# Shaping a two-helix minibinder against a phosphotyrosine phosphatase

The starting design is a 76-residue minibinder that lays two helices across its target, a low molecular weight phosphotyrosine protein phosphatase from Protostomia. All structures and binding verdicts here come from computation, not from experiment.

Target sequence: MTEKKRVLMICLGNLCRSPIAEAVFYDQINKLGLSDSWEVDSAAIIGYHIGKNPDHRSMSIIREKGITDYSHKARQITRDDFFKFDWILAMDNSNIKYLNSMKPPNTTAKIELLGKYDPEGELTIRDPYYDVHIAGFYKVYEQCLRSSKAFLEKHKNK

Starting design: DEVEEELERLEEEAEFVSYLFGRLDEAMDRARKAFRRNGGEELLEKISKAARKIRKALEEALLELFEERKEVEERQ

Co-folded model of the target and the binder:
Amino acid sequence: MTEKKRVLMICLGNLCRSPIAEAVFYDQINKLGLSDSWEVDSAAIIGYHIGKNPDHRSMSIIREKGITDYSHKARQITRDDFFKFDWILAMDNSNIKYLNSMKPPNTTAKIELLGKYDPEGELTIRDPYYDVHIAGFYKVYEQCLRSSKAFLEKHKNK
Amino acid sequence: DEVEEELERLEEEAEFVSYLFGRLDEAMDRARKAFRRNGGEELLEKISKAARKIRKALEEALLELFEERKEVEERQ
């Protein structure tokens, strides 16, 4: 009866943003005692980075914030993902457009911006990959934390 | 058949655009390593701005290919 609710975090390359979102969400479901009822994964729209570890700047911040048991290998979103996951949560509107163009007929996953849940109203989680400084990665972390907490608060008892 | 050939062609084009994303990412990663000296940050900022413009053009190109692929698939 109590099937897990599954969330897929999506960005273009699955190296910078979606691993942070996944790690943060994973940490939140553990801290809230929800690991028996929630799962999270992440994937990319493009396949160029398949098999790579997340960006070292992303991993550095994830570890700095106390999430020490997270690891991931980049993978590309599959047709089956649109049915397996209850939500596919994207980082920006470009991601949403790609997902809508890729989704199979009768897709059951709800495709939304993760930032939709941000109580501060920052809808877009910008890609920091080309940044010179680390500050953009910290901002991604804070946005993912706020949105993940709000998402779980809204959906955890339903 | 002609639909399958068109889908294959579009997939090849999308794969090439994805390859270009990877080359751009590699170029930026190399630039960050090359300009570690004092004063290198200003050069990196200029390179970063250029890379973002190229990234945007590649994103637009890839989206067009995905939308065209979807239209062709709907003819089946």

On the binder's first helix, Phe21 rests against target Leu12 and Ile46, while Asp25 hydrogen bonds to target His49 and Tyr130. The second helix runs from target Val132 and His133, past Tyr130, to the target helix bearing Tyr98. Along the way, binder Arg52 and Arg55 form salt bridges with target Asp131 and Asp127, respectively.

Each candidate mutates the running best, initially this design, and is compared with it. Mutations are dropped unless said to carry forward.

## Along the second helix

The first candidate combines Leu44Glu and Glu45His, and predicted binding is weaker. Both new side chains still touch target Val132, but binder Glu41 loses its packing on target His133. A carboxylate may be a poorer neighbor for valine than the leucine it replaces.

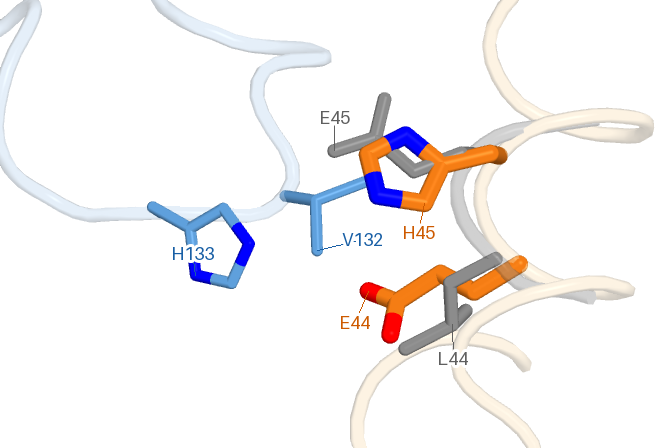
Leu44Glu and Glu45His near target Val132 and His133, with old side chains in gray, new ones in orange and target residues in blue. Each close-up shows one of several predicted models, with close polar atoms joined by dashes; the text follows the consensus of the predictions, so the two can differ.

Ala51Tyr with Leu62Phe is computed to be strongly unfavorable. Tyr51 meets target Tyr130 as alanine did, and Phe62 adds target Ile46 to its Tyr98 contact. These contacts do not explain the drop, though a tyrosine could be too bulky for the alanine's place.

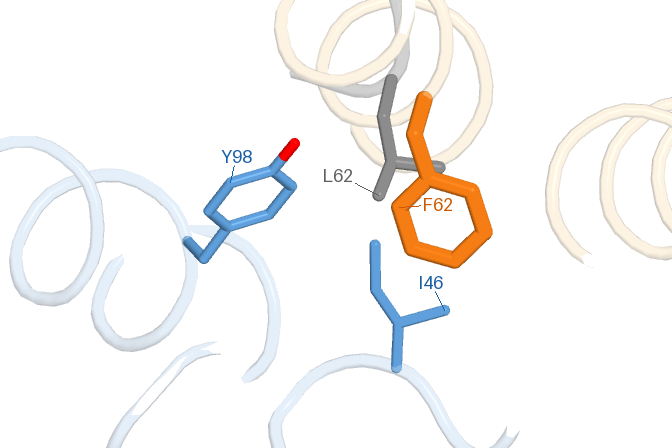
Leu62Phe beside target Ile46 and Tyr98.

Next come Arg55Trp and Arg69Leu, which are expected to reduce affinity. Trp55 still packs against target Leu12 and Tyr130 and removes a positive charge from near target Arg17, but it forfeits the salt bridge to Asp127. That ion pair is the likelier loss, since binder Arg69 only grazed target Met102.

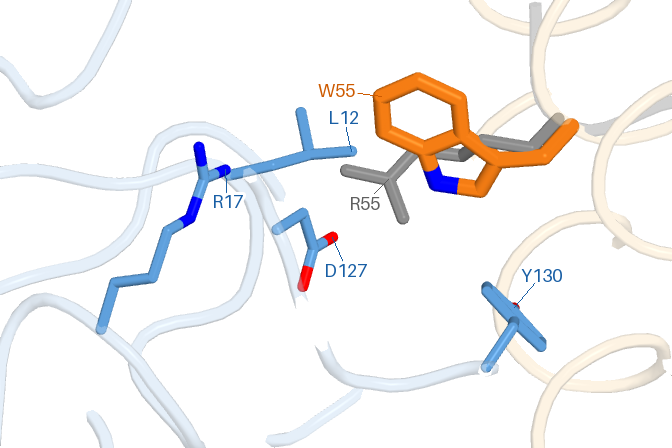
Arg55Trp among target Leu12, Arg17, Asp127 and Tyr130.

With Glu41Thr and Leu62Val, predicted binding is much weaker. The shorter Thr41 hardly reaches target Val132 and His133, where glutamate packed. Val62 touches target Ile46 and Tyr98, but its branching close to the backbone suits a helix less well than leucine. Either change could be responsible.

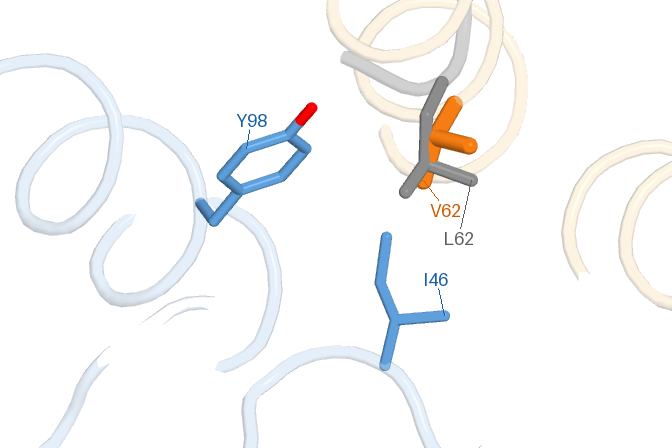
Leu62Val next to target Ile46 and Tyr98.

Leu44Val and Glu59Ala together are expected to reduce affinity sharply. Val44 stays on target Val132, and Ala59 keeps the backbone hydrogen bond to target Tyr98. Elsewhere, binder Asp25 loses its backbone bond to target Tyr129 and binder Arg55 leaves target Leu12, so the smaller side chains may let the binder settle differently.

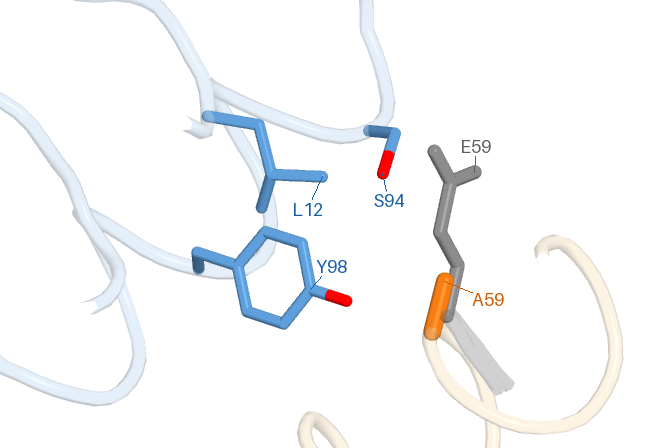
Glu59Ala with target Leu12, Ser94 and Tyr98.

The pairing of Arg55Glu with Leu63Val is computed to be unfavorable. Val63 retains leucine's contacts with target Lys97 and Tyr98, while Glu55 puts a negative charge beside target Asp127 in place of a salt bridge. As with tryptophan, giving up that bridge is a plausible cost.

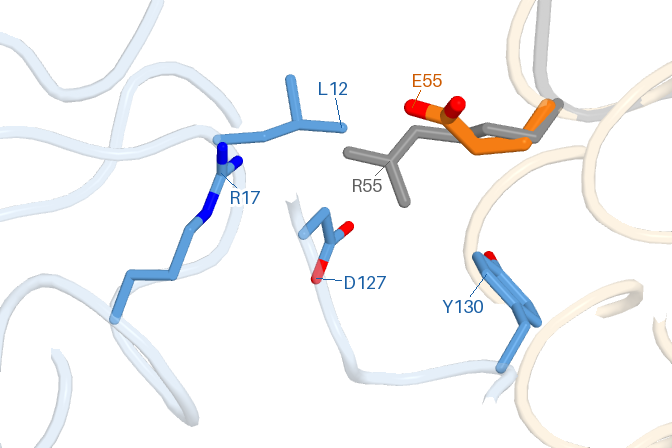
Arg55Glu amid target Leu12, Arg17, Asp127 and Tyr130.

## The first helix and its neighbors

Arg32Trp plus Phe66Tyr leaves predicted binding essentially unchanged. Binder Arg32 sat near the like charge of target Arg57 and hydrogen bonded to the Tyr129 backbone. Trp32 instead packs against target His56, Arg57 and Val132 and bonds to the Val132 backbone, perhaps an even trade. At the other end, Tyr66 keeps phenylalanine's contacts with target Tyr98 and Met102.

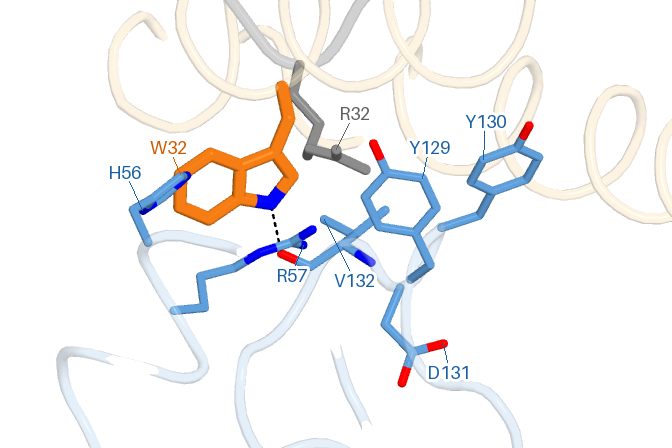
Arg32Trp with target His56, Arg57 and the stretch from Tyr129 to Val132.

Introducing Phe21His and Leu24Glu is computed to be highly unfavorable, and the binder can no longer be placed reliably. Phe21 covered target Leu12 and Ile46, and Leu24 lay against target Tyr130. Making both polar probably spoils a hydrophobic patch that helps seat the helix.

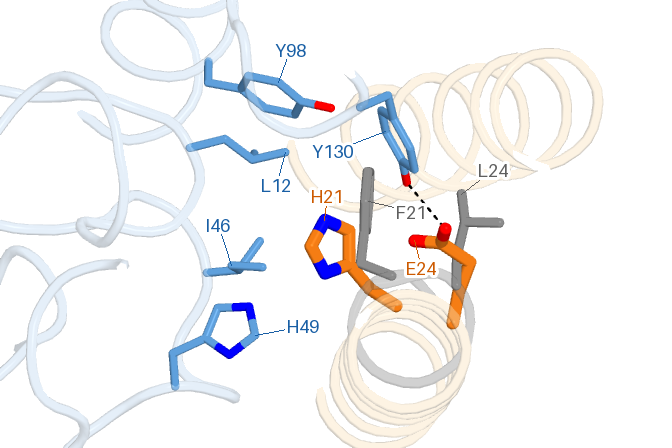
Phe21His and Leu24Glu near target Leu12, Ile46, His49, Tyr98 and Tyr130.

Predicted binding is weaker with Tyr19Trp and Leu44Ile. Either aromatic at binder position 19 merely brushes target Tyr48, and Ile44 meets target Val132 as leucine did. The contacts offer no clear cause.

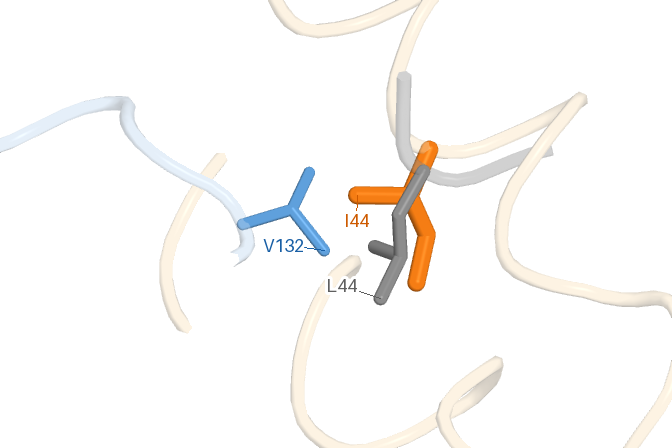
Leu44Ile beside target Val132.

Asp25Trp with Leu62Phe is expected to enhance affinity. Aspartate reached target His49, Tyr129 and Tyr130. Tryptophan also spreads over Leu12, Gly13, Ile46 and Tyr48, giving up the His49 hydrogen bond but keeping those to Tyr129 and Tyr130. Its broad ring appears to fill space between the target's loops.

Binder Phe62 again spans target Ile46 and Tyr98, which hints that Tyr51 was the trouble in its earlier pairing. Neither mutation is tested alone, and both carry forward in the new running best.

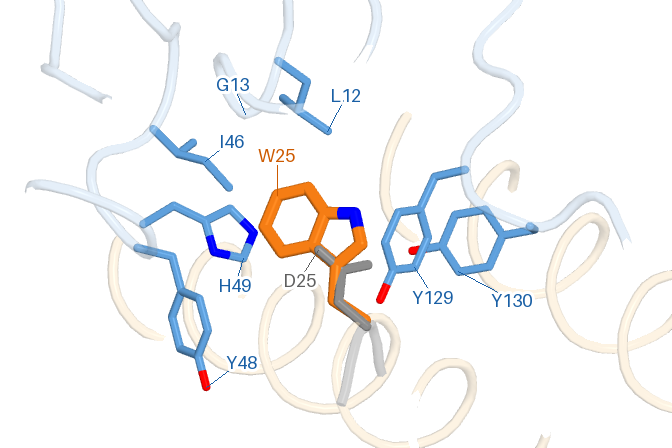
Asp25Trp surrounded by target Leu12, Gly13, Ile46, Tyr48, His49, Tyr129 and Tyr130.

On this background, Arg32Ala and Glu67Ile make predicted binding far weaker, with no dependable docking position. Binder Arg32 had packed on target Tyr129 and hydrogen bonded to it, whereas Glu67 only skimmed target Ser101. Since tryptophan was tolerated at position 32, that site may need reach more than charge.

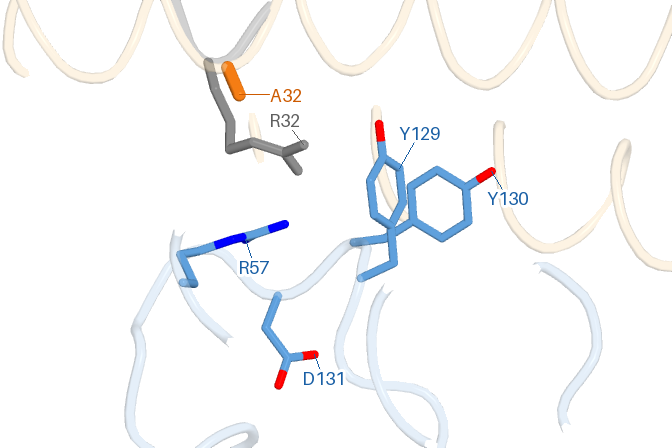
Arg32Ala near target Arg57, Tyr129, Tyr130 and Asp131.

The candidate carrying Ser18Met and Arg69Asn is computed to be unfavorable. Met18 touches target Ile46 just as serine did, and binder position 69 stays clear of the target. The longer side chain finds no new partner, but the contacts leave the decline unexplained.

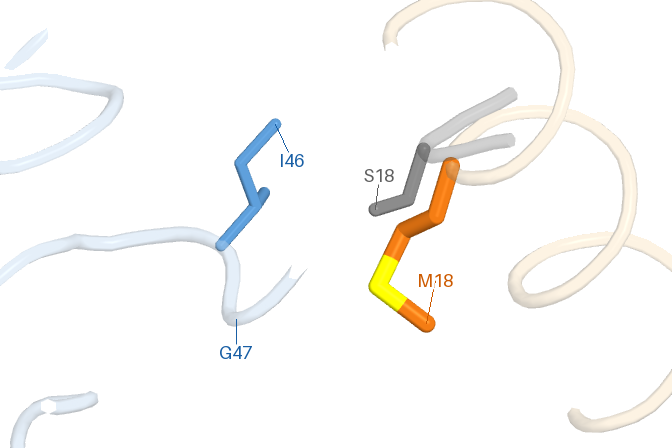
Ser18Met next to target Ile46 and Gly47.

## Facing the loop from Tyr129 to His133

Ser48Trp and Phe66Tyr are expected to reduce affinity greatly, and the modelled placement becomes uncertain. Binder Ser48 hydrogen bonded to the backbone of target Tyr130, a close approach that may leave no room for tryptophan. Phe66 lay on target Tyr98, Ser101 and Met102. Tyrosine there featured in a neutral candidate, so Trp48 is the stronger suspect.

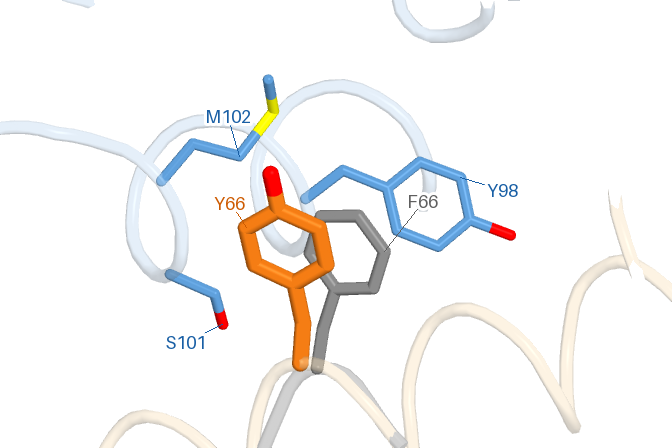
Phe66Tyr by target Tyr98, Ser101 and Met102, with the variant laid onto the earlier design's pose.

For Glu41Arg with Leu44Val, predicted binding is much weaker. Arg41 still packs on target His133 but lacks the hydrogen bond that glutamate makes in the running best. Val44 keeps its contact with target Val132, although every candidate replacing Leu44 has fallen behind, suggesting that leucine's shape matters.

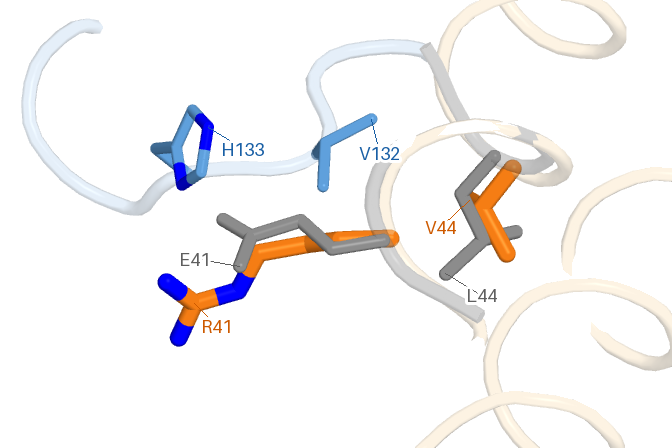
Glu41Arg and Leu44Val facing target Val132 and His133.

Met28Glu alongside Glu41Leu is computed to be very unfavorable. Glu28 gains hydrogen bonds to target Tyr129 and Tyr130 but loses methionine's packing on Tyr129, and Leu41 leaves target His133 altogether. Binder Phe21 and Trp25 also lose touch with target Leu12. The new polar bonds seemingly cannot repay the lost packing and the cost of stripping water from a charge.

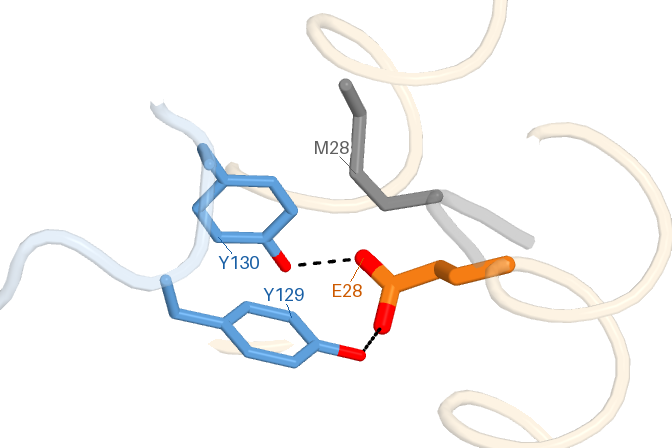
Met28Glu against target Tyr129 and Tyr130.

## Across the loops and the Tyr98 helix

Combining Glu5Arg with Trp25Gly is expected to reduce affinity steeply. Binder position 5 makes no lasting target contact in either form. Gly25 keeps only the backbone hydrogen bond to target Tyr129, losing all of tryptophan's packing. The emptied space, along with glycine's tendency to loosen a helix, is the likely cause.

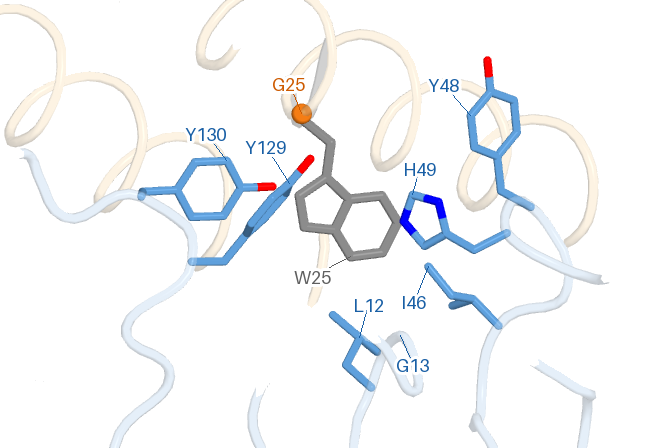
Trp25Gly among target Leu12, Gly13, Ile46, Tyr48, His49, Tyr129 and Tyr130.

With Ala14Lys and Glu45Met, predicted binding is stronger. Binder position 14 remains off the interface. Met45 gives up glutamate's hydrogen bond to target His133 but stays on Val132, for which a nonpolar chain is plausibly the better match. Elsewhere, binder Glu26 gains packing on target Tyr48, and binder Phe66 gains a backbone hydrogen bond with target Ser101. The credit cannot be divided, and both mutations join the running best.

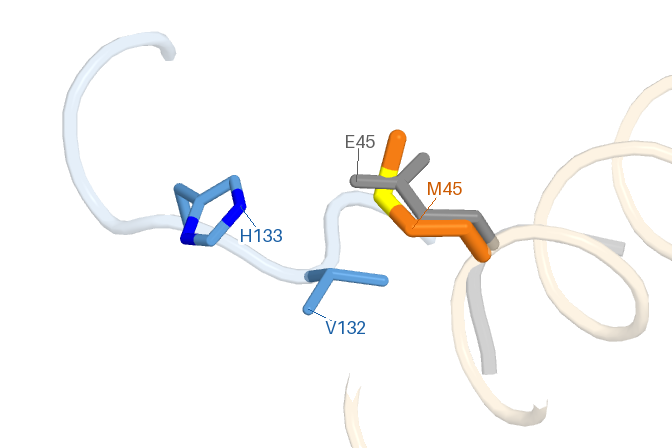
Glu45Met beside target Val132 and His133.

Trp25Tyr and Leu63Tyr are computed to be unfavorable. Tyr25 packs on target His49, Tyr129 and Tyr130 but misses Leu12, Gly13, Ile46 and Tyr48, suggesting that a single ring covers too little. Tyr63 keeps target Lys97 and Tyr98 but loses leucine's contact with Ser94.

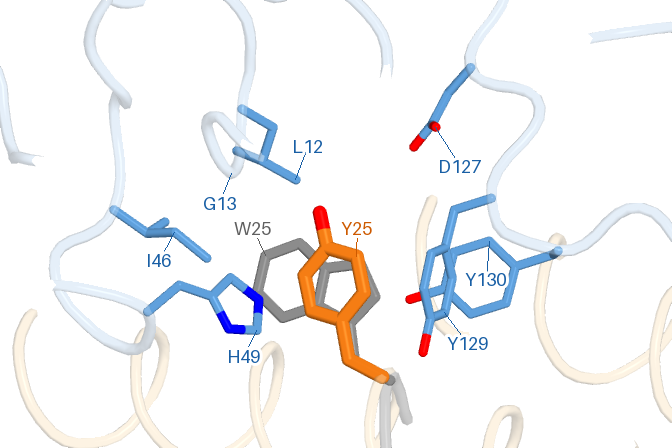
Trp25Tyr with target Leu12, Gly13, Ile46, His49, Asp127, Tyr129 and Tyr130.

Met28Lys with Phe62Val makes predicted binding far weaker and leaves the binder without a trustworthy pose. Met28 lay against target Tyr129 and Tyr130, and Phe62 bridged target Ile46 and Tyr98. A charge at position 28 and valine at 62 have each appeared in an earlier large drop, so both may contribute.

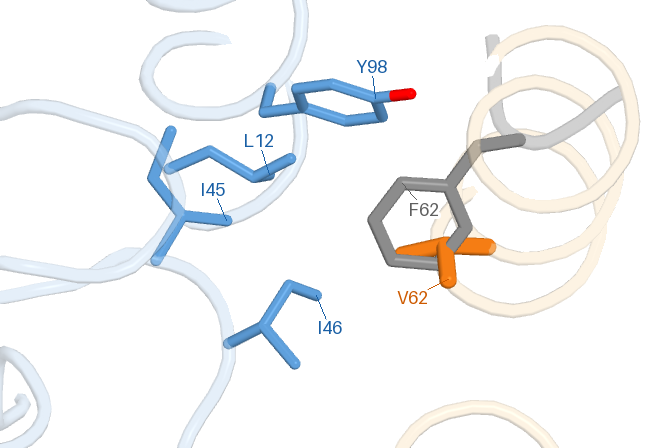
Phe62Val near target Leu12, Ile45, Ile46 and Tyr98.

## What the target wants

The best design overall carries Ala14Lys, Asp25Trp, Glu45Met and Leu62Phe. Its interface is modelled with confidence, and its predicted binding is much stronger than that of the start.

Final design: DEVEEELERLEEEKEFVSYLFGRLWEAMDRARKAFRRNGGEELLMKISKAARKIRKALEEAFLELFEERKEVEERQ

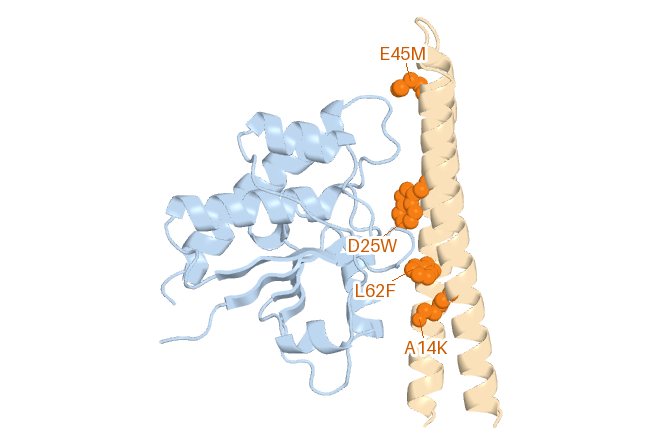
The whole final complex, with the target in pale blue, the binder in pale orange and the side chains that differ from the start as orange spheres.

Because the mutations came in pairs, the preferences of single positions are inferences. On the binder's first helix, the predictions favor tryptophan at 25, set among target Leu12, Ile46, His49 and Tyr129 and supported by nonpolar Phe21, Leu24 and Met28. Position 32 appears to need a large side chain such as arginine or tryptophan.

On the second helix, they favor leucine at 44 and methionine at 45 against target Val132, with Phe62, Leu63 and an aromatic residue at 66 around target Tyr98. The binder's polar contacts worth keeping are Glu41 with target His133, Ser48 with the target Tyr130 backbone and Arg55 with target Asp127.

The predictions argue against charges at binder positions 24, 28 and 44, bulky rings at 48 and 51 beside target Tyr130, and shrinking the side chains at 25, 32 and 62.